Side-chain edits in a nanobody designed against ribonuclease VapC

The site on ribonuclease VapC posed a mixed chemical problem: nonpolar side chains on its helices lay among arginines and beside an acidic loop. A binder had to cover the nonpolar surface without leaving buried polar groups unpaired. Every structure and binding outcome described here was computed, and none was measured.

Target sequence: MAFVVDASIAGAWLLPDEENTTAELAMARMREEDAVAPDLLRHEIRSILLSAEKRERISADFVHSALARFRGLPLHLSGAGDDTEVVRLSRKYRLSAYNAAYLALALLEQLPLATLDRRLAEAARAEGVAVFGLPEHEH

Starting nanobody: QVQLQESGGGLVQAGGSLRLSCAASGSDVSFLYMGWYRQAPGKQRELVAVIFDVFPSYADSVKGRFTISRDNAKNTVYLQMDSLRPEDTAVYYCNALSAGPSFREYWGQGTQVTVSS

Structure prediction before any mutation:
Amino acid sequence: MAFVVDASIAGAWLLPDEENTTAELAMARMREEDAVAPDLLRHEIRSILLSAEKRERISADFVHSALARFRGLPLHLSGAGDDTEVVRLSRKYRLSAYNAAYLALALLEQLPLATLDRRLAEAARAEGVAVFGLPEHEH
Amino acid sequence: QVQLQESGGGLVQAGGSLRLSCAASGSDVSFLYMGWYRQAPGKQRELVAVIFDVFPSYADSVKGRFTISRDNAKNTVYLQMDSLRPEDTAVYYCNALSAGPSFREYWGQGTQVTVSS
């Protein structure tokens, strides 16, 4: 079995500036299931780390170390999802094309999605994609 | 105050083995990862091995020869180094990353490994 991981989850592994139960559970889940993502995750992680450096949260040496750690994570990175699905989901739920790509992968492969992004989680549930670890929100 | 303490370095002949240990002391801090870096004279510090939870990862230069393992109950990480080569000669540094509002990268003081031909 497998599950989709987005940049918010992977970012929490690399920049754990607060305890995050959902990110910890996703890491533990990889002991028994494959973690998959679109290859764009590499670019999003680069952006997250460089933004943190610009804001002086981390040093240049930390960026270097964090990228080395990211390369060591047991993630299966694949090509982009279907353009038709990405555009449809982006328009329907007002998602960025990046967030829509994670949901498109989860939908087309019939996999659950791990994310900390509430809008992406809501869109996933509306499309019938199981969301790992983020509590449902009724308000 | 967290301290990382390396042990197990020393002089060994090419083809030999060493086992490095690194223990975190004085802390109940949980570490997201622990690992090993090395630095040879005149070179930049480079990653040797890291372990996230139970998932090891290795530099290409040491794959198949080195094995990282971790005892979470003791906050200790190990590096088993087999089939050592002279180019493995370096100071080996233990490294760990904590989580939380003031997350922090920790480094040990280093232990010398010297591989003679």

Residues were numbered sequentially along each chain, without an antibody numbering scheme. Each trial edited the current lead, initially the starting nanobody, and was compared with it.

Trial 1. L32F/F52W greatly decreased predicted affinity. Binder Leu32 in CDR1 had rested against target Pro16, and Phe52 in CDR2 against target Met27, Arg69 and Leu73. The variant could not be placed reliably on the target. Either larger side chain may have crowded the interface, and the pair was discarded.

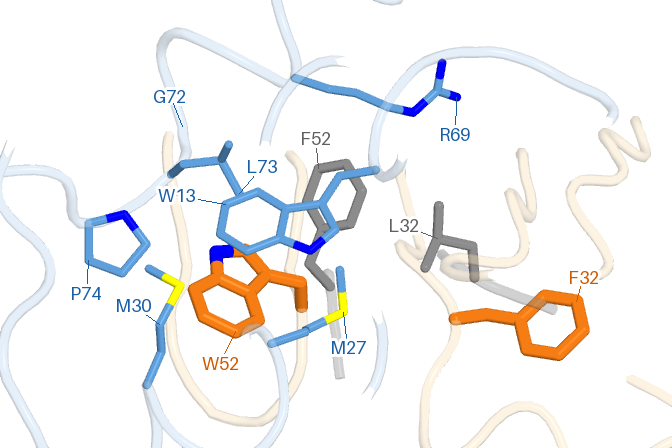
Edits F52W and L32F near target Trp13, Met27, Arg69 and Leu73, with old side chains in gray, new ones in orange and target residues in blue. These views use one predicted model apiece and draw its polar contacts as dashes; the text goes by what most predictions agree on, which may be fewer bonds.

Trial 2. P56M/S102N improved predicted binding and became the current lead. Neither binder position, in CDR2 and CDR3 respectively, touched the target consistently before or after, so the contacts did not explain the gain.

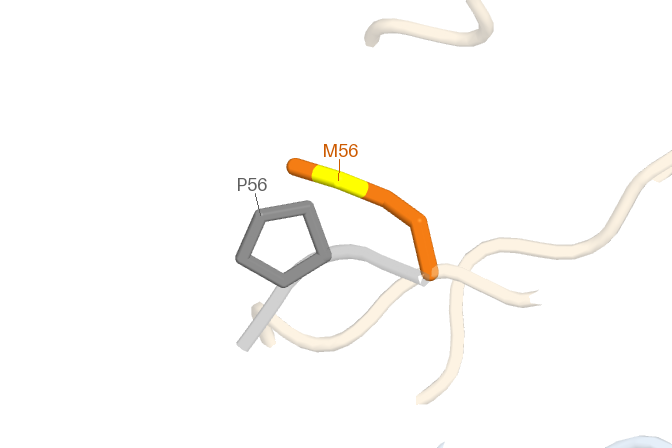
Edit P56M, with no target residue near enough to be drawn.

Trial 3. With E105A, predicted binding was much weaker, and the edit was dropped. Binder Glu105 in CDR3 had lain against target Phe62 and, in the starting design, had also formed a salt bridge with target Arg69. With alanine, no dependable binding mode emerged, suggesting that the glutamate's reach, charge or both mattered.

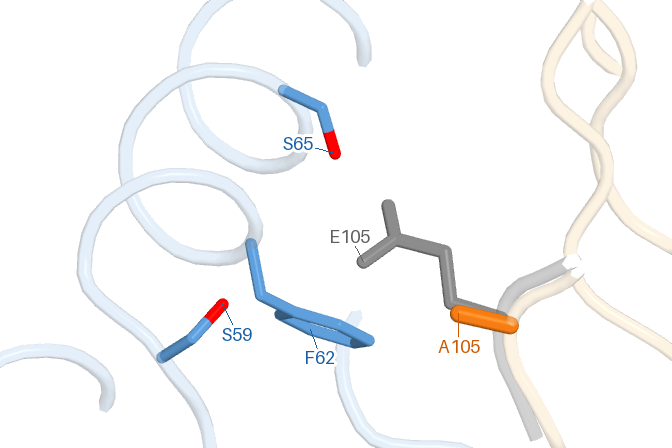
Edit E105A near target Ser59, Phe62 and Ser65, with the variant laid onto the earlier design's pose.

Trial 4. V50L/L97F/N102P/E105D sharply reduced predicted binding and was rejected. Binder Leu97 in CDR3 had packed against target Pro16 and Phe62, and Glu105 against the same Phe62; Val50 and Asn102 had no persistent contacts. The variant's placement was uncertain. Aspartate kept the charge at 105 with less reach, but the loss could not be traced to any one edit.

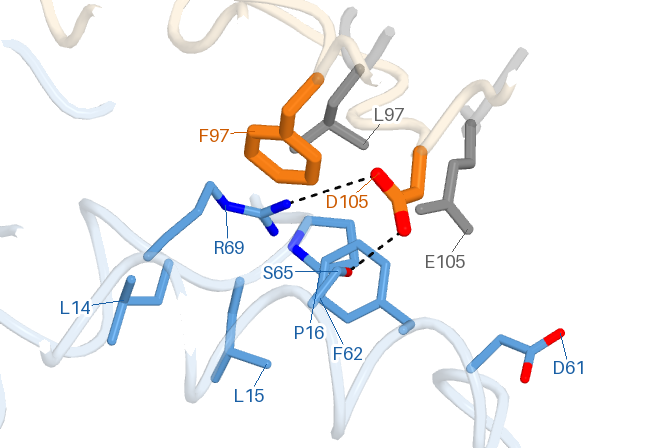
Edits L97F and E105D near target Pro16, Phe62 and Arg69.

Trial 5. L97Y/P101S caused a large decrease in predicted affinity and was not kept. Binder Pro101 had only grazed target Asp17, whereas Leu97 had sat against target Pro16 and Phe62. Again no reliable complex was obtained. An aromatic ring at 97 may have been too bulky here and in trial 4, although removing the proline could also have loosened CDR3.

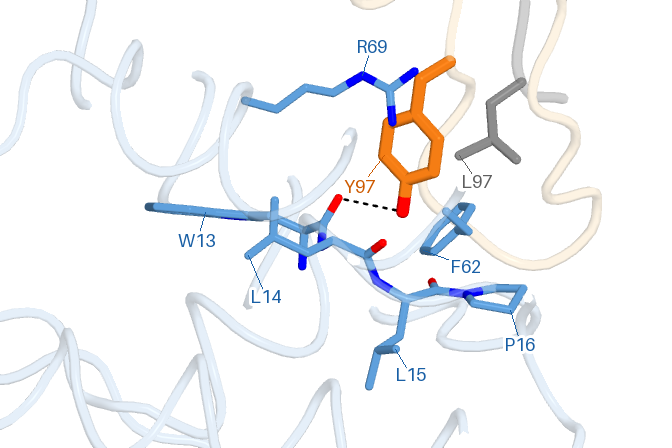
Edit L97Y near target Leu14, Pro16, Phe62 and Arg69.

Trial 6. L32K/F52H increased predicted affinity and gave a new lead. Binder Lys32 kept leucine's contact with target Pro16 and added a salt bridge to target Glu24. His52 retained target Met27 but gave up phenylalanine's contacts with Trp13 and Leu73. Binder Tyr33 and Ser57 gained hydrogen bonds to the backbone of target Trp13 and Gly72, respectively, while binder Asp53 lost its contacts with target Met27 and Arg31. The new polar interactions may have outweighed these losses, though neither edit was tested alone.

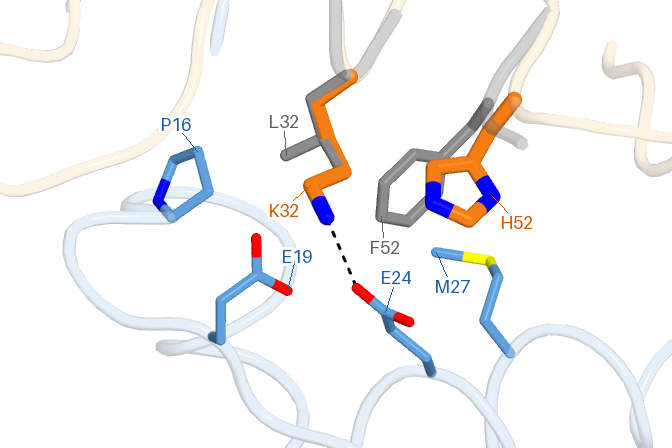
Edits F52H and L32K near target Pro16, Glu19, Glu24 and Met27, with the old binder laid onto the new pose.

Trial 7. A99G left predicted binding essentially unchanged, and the current lead stayed. Binder Ala99 in CDR3 had packed against target Pro16, which glycine only brushed. The methyl group apparently contributed little.

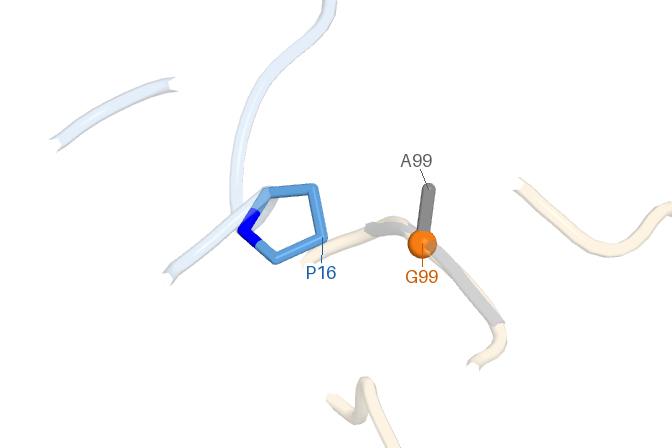
Edit A99G beside target Pro16.

Trial 8. H52Q gave stronger predicted binding and was carried forward. Binder Gln52 kept histidine's contact with target Met27, hydrogen-bonded to the backbone of target Trp13, and both packed against and hydrogen-bonded to target Arg69. The binder shifted: Lys32 exchanged its salt bridge to target Glu24 for hydrogen bonds to the backbone of target Ala12, Trp13 and Leu15, while binder Tyr33 and Tyr37 lost bonds to the target backbone. A flexible amide, able to donate and accept hydrogen bonds, seemed to suit this partly polar spot better than a ring.

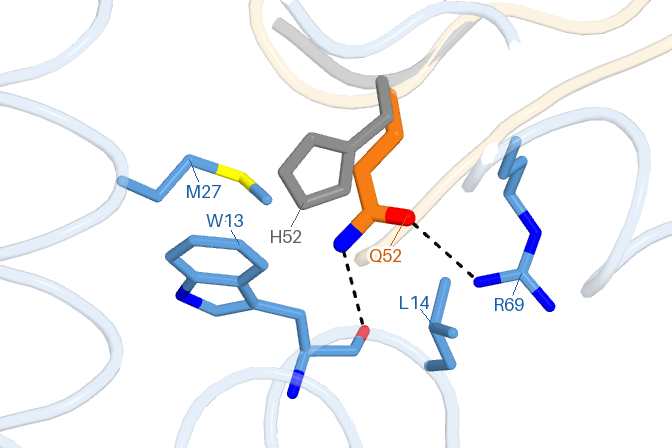
Edit H52Q near target Trp13, Leu14, Met27 and Arg69, with the old binder laid onto the new pose.

Trial 9. Under S57G/F103W, predicted affinity fell steeply, and the pair was set aside. Binder Ser57 in CDR2 had packed against target Ala68 and hydrogen-bonded to its backbone; glycine did neither and only skimmed target Gly72. Trp103 in CDR3 extended phenylalanine's contacts with target Pro16 and Asp17 to Ile58 and Phe62. Binder Val54 replaced Phe55 against target Arg31. Losing the serine's hydrogen bond was a plausible cause, though the edits were not separated.

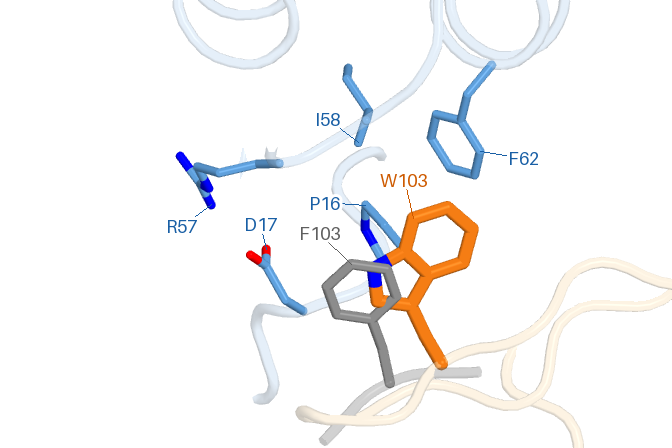
Edit F103W near target Pro16, Asp17, Ile58 and Phe62.

Trial 10. M56P/L97I/A99G/F103W strengthened predicted binding and became the current lead. Binder Ile97 kept target Phe62 but released Pro16, while Trp103 covered target Pro16 and Asp17 as phenylalanine had. Positions 56, now proline again, and 99 remained marginal. Binder Tyr33 gained hydrogen bonds to the backbone of target Trp13 and Leu14 and packed against Leu14. Binder Lys32, Arg45 and Gln52 lost polar contacts with target Trp13, Asp61 and Arg69, respectively. The reshaped side chain at 97 may have let Tyr33 settle closer, but no single edit could be credited. Tryptophan at 103 was evidently tolerated in this setting.

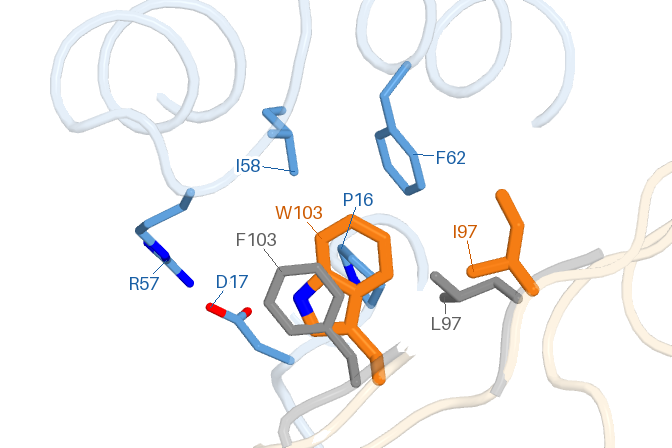
Edits F103W and L97I near target Pro16, Asp17, Ile58 and Phe62.

Trial 11. F55K/G100E greatly reduced predicted binding and was rejected. Binder Phe55 in CDR2 had covered target Met27, Met30, Arg31, Leu73 and Pro74, and Gly100 in CDR3 had formed a backbone-to-backbone hydrogen bond with target Pro16. The variant found no well-defined position. Lysine would have brought positive charge to a largely nonpolar patch beside an arginine, and glutamate negative charge toward the acidic loop; either could have been costly.

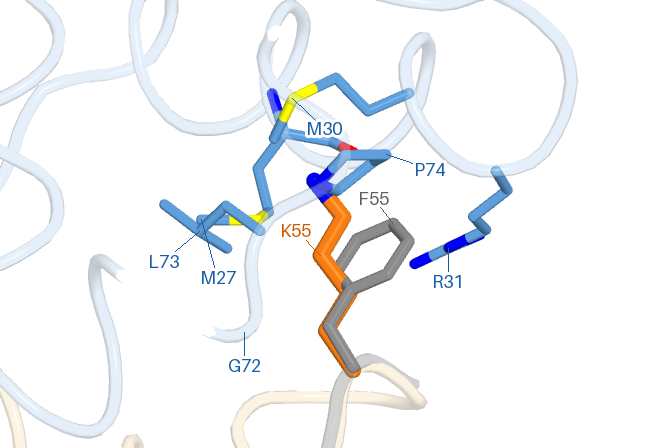
Edit F55K near target Met27, Met30, Arg31, Leu73 and Pro74, with the variant laid onto the earlier design's pose.

Trial 12. For F55Y/S98E/G99D/G100D, predicted binding was far weaker, and none of the edits was kept. Binder Tyr55 hydrogen-bonded to the backbone of target Arg31 but no longer packed against that residue or Met27. In CDR3, Glu98 lost serine's faint contact with target Pro16, Asp99 lay close to the like-charged target Glu19, and Asp100 lacked glycine's bond to Pro16. Binder Lys32 also lost its bonds to the backbone of target Ala12, Leu15 and Glu18, although Gln52 regained target Arg69. Repulsion from the acidic loop probably contributed.

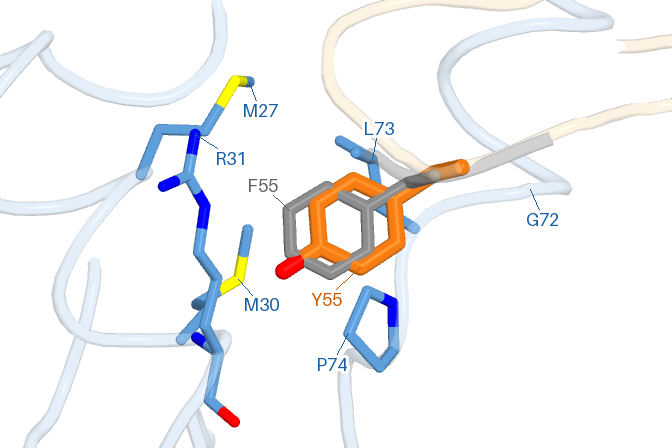
Edit F55Y near target Met27, Met30, Arg31, Leu73 and Pro74.

Trial 13. S57T/P101I decreased predicted affinity, leaving the current lead in place. Binder Thr57 preserved the hydrogen bond to target Ala68 and added packing against Ala68 and Gly72, but binder Leu47 and Val50 lost target His64 and Ala68, respectively. Ile101, like proline, stayed peripheral near target Asp17. The extra methyl at 57 may have displaced neighboring contacts, or CDR3 may have needed the proline's rigidity.

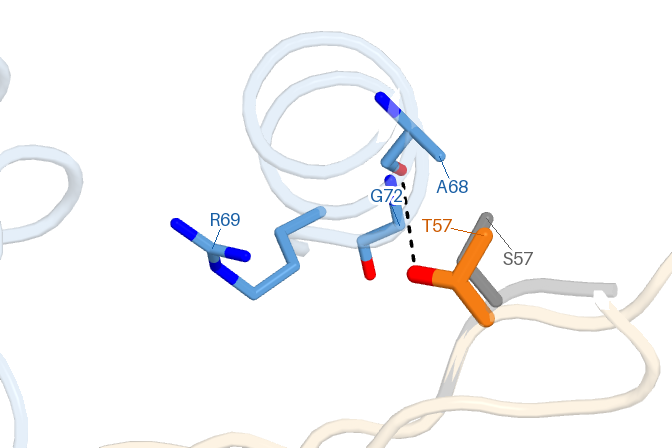
Edit S57T near target Ala68, Arg69 and Gly72.

Trial 14. K32N/F55Y produced a large drop in predicted affinity and was discarded. Binder Lys32 had bonded to the backbone of target Ala12, Leu15 and Glu18, whereas the shorter, neutral asparagine made no lasting contact. Tyr55 changed contacts as in trial 12. Binder Tyr33 lost its hold on target Trp13 and Leu14, and new polar contacts with target Arg69 and Asp61 evidently did not compensate. The lysine's reach and charge probably mattered, though Tyr55 may have shared responsibility.

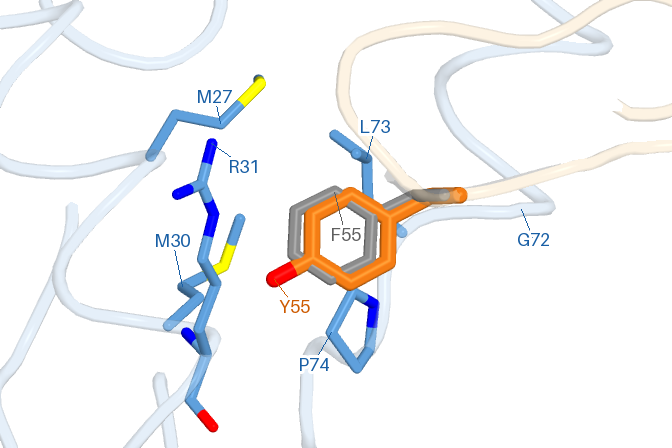
Edit F55Y beside target Met27, Met30, Arg31 and Pro74.

Trial 15. With Y33I/F55W, predicted binding was reduced, and the pair was not adopted. Binder Ile33 in CDR1 still touched target Phe62 and Arg69, but lost tyrosine's hydrogen bonds to the backbone of target Trp13, Leu14 and Leu15 and its packing against Leu14 and Pro16. Trp55 contacted the same target residues as phenylalanine, so removal of the tyrosine's ring and hydroxyl seemed the likelier cause.

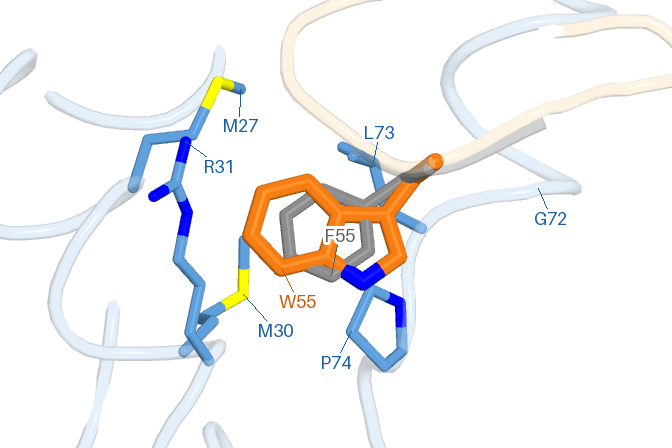
Edit F55W near target Met27, Met30, Arg31, Leu73 and Pro74.

The best design overall came from trial 10 and differed from the start by L32K/F52Q/L97I/A99G/S102N/F103W. Its predicted binding was far stronger than the starting nanobody's, and its interface was modelled with confidence.

Final nanobody: QVQLQESGGGLVQAGGSLRLSCAASGSDVSFKYMGWYRQAPGKQRELVAVIQDVFPSYADSVKGRFTISRDNAKNTVYLQMDSLRPEDTAVYYCNAISGGPNWREYWGQGTQVTVSS

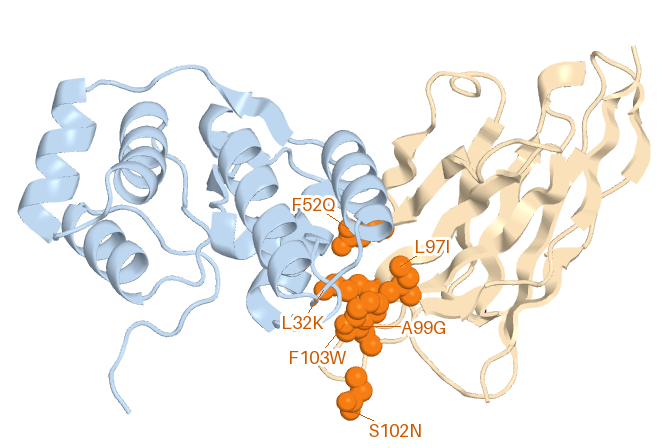
The whole final complex, with the target in pale blue, the binder in pale orange and side chains that differ from the start as orange spheres.

The predictions favored a binder that offered hydrogen bonds to the target backbone from Ala12 to Glu18. These came from a long cationic lysine at binder position 32, tyrosine at 33, a flexible glutamine at 52 and the backbone of Gly100. Around them, the favored binder had Phe55 on the patch formed by target Met27, Met30, Leu73 and Pro74, Asp53 paired with target Arg31, and a small hydroxyl side chain, Ser57, at target Ala68. In CDR3 it had an aliphatic residue at 97 against target Phe62, an aromatic one at 103 over target Pro16, and glutamate retained at 105.

The predictions argued against alanine at binder position 105. Less firmly, because these edits came in combinations, they also disfavored aromatic rings at 32 or 97, tryptophan at 52, acidic residues at 98 to 100 facing the target's acidic loop, shorter side chains at 32, 33 or 105, and the replacements tried for Phe55, Ser57 and Pro101.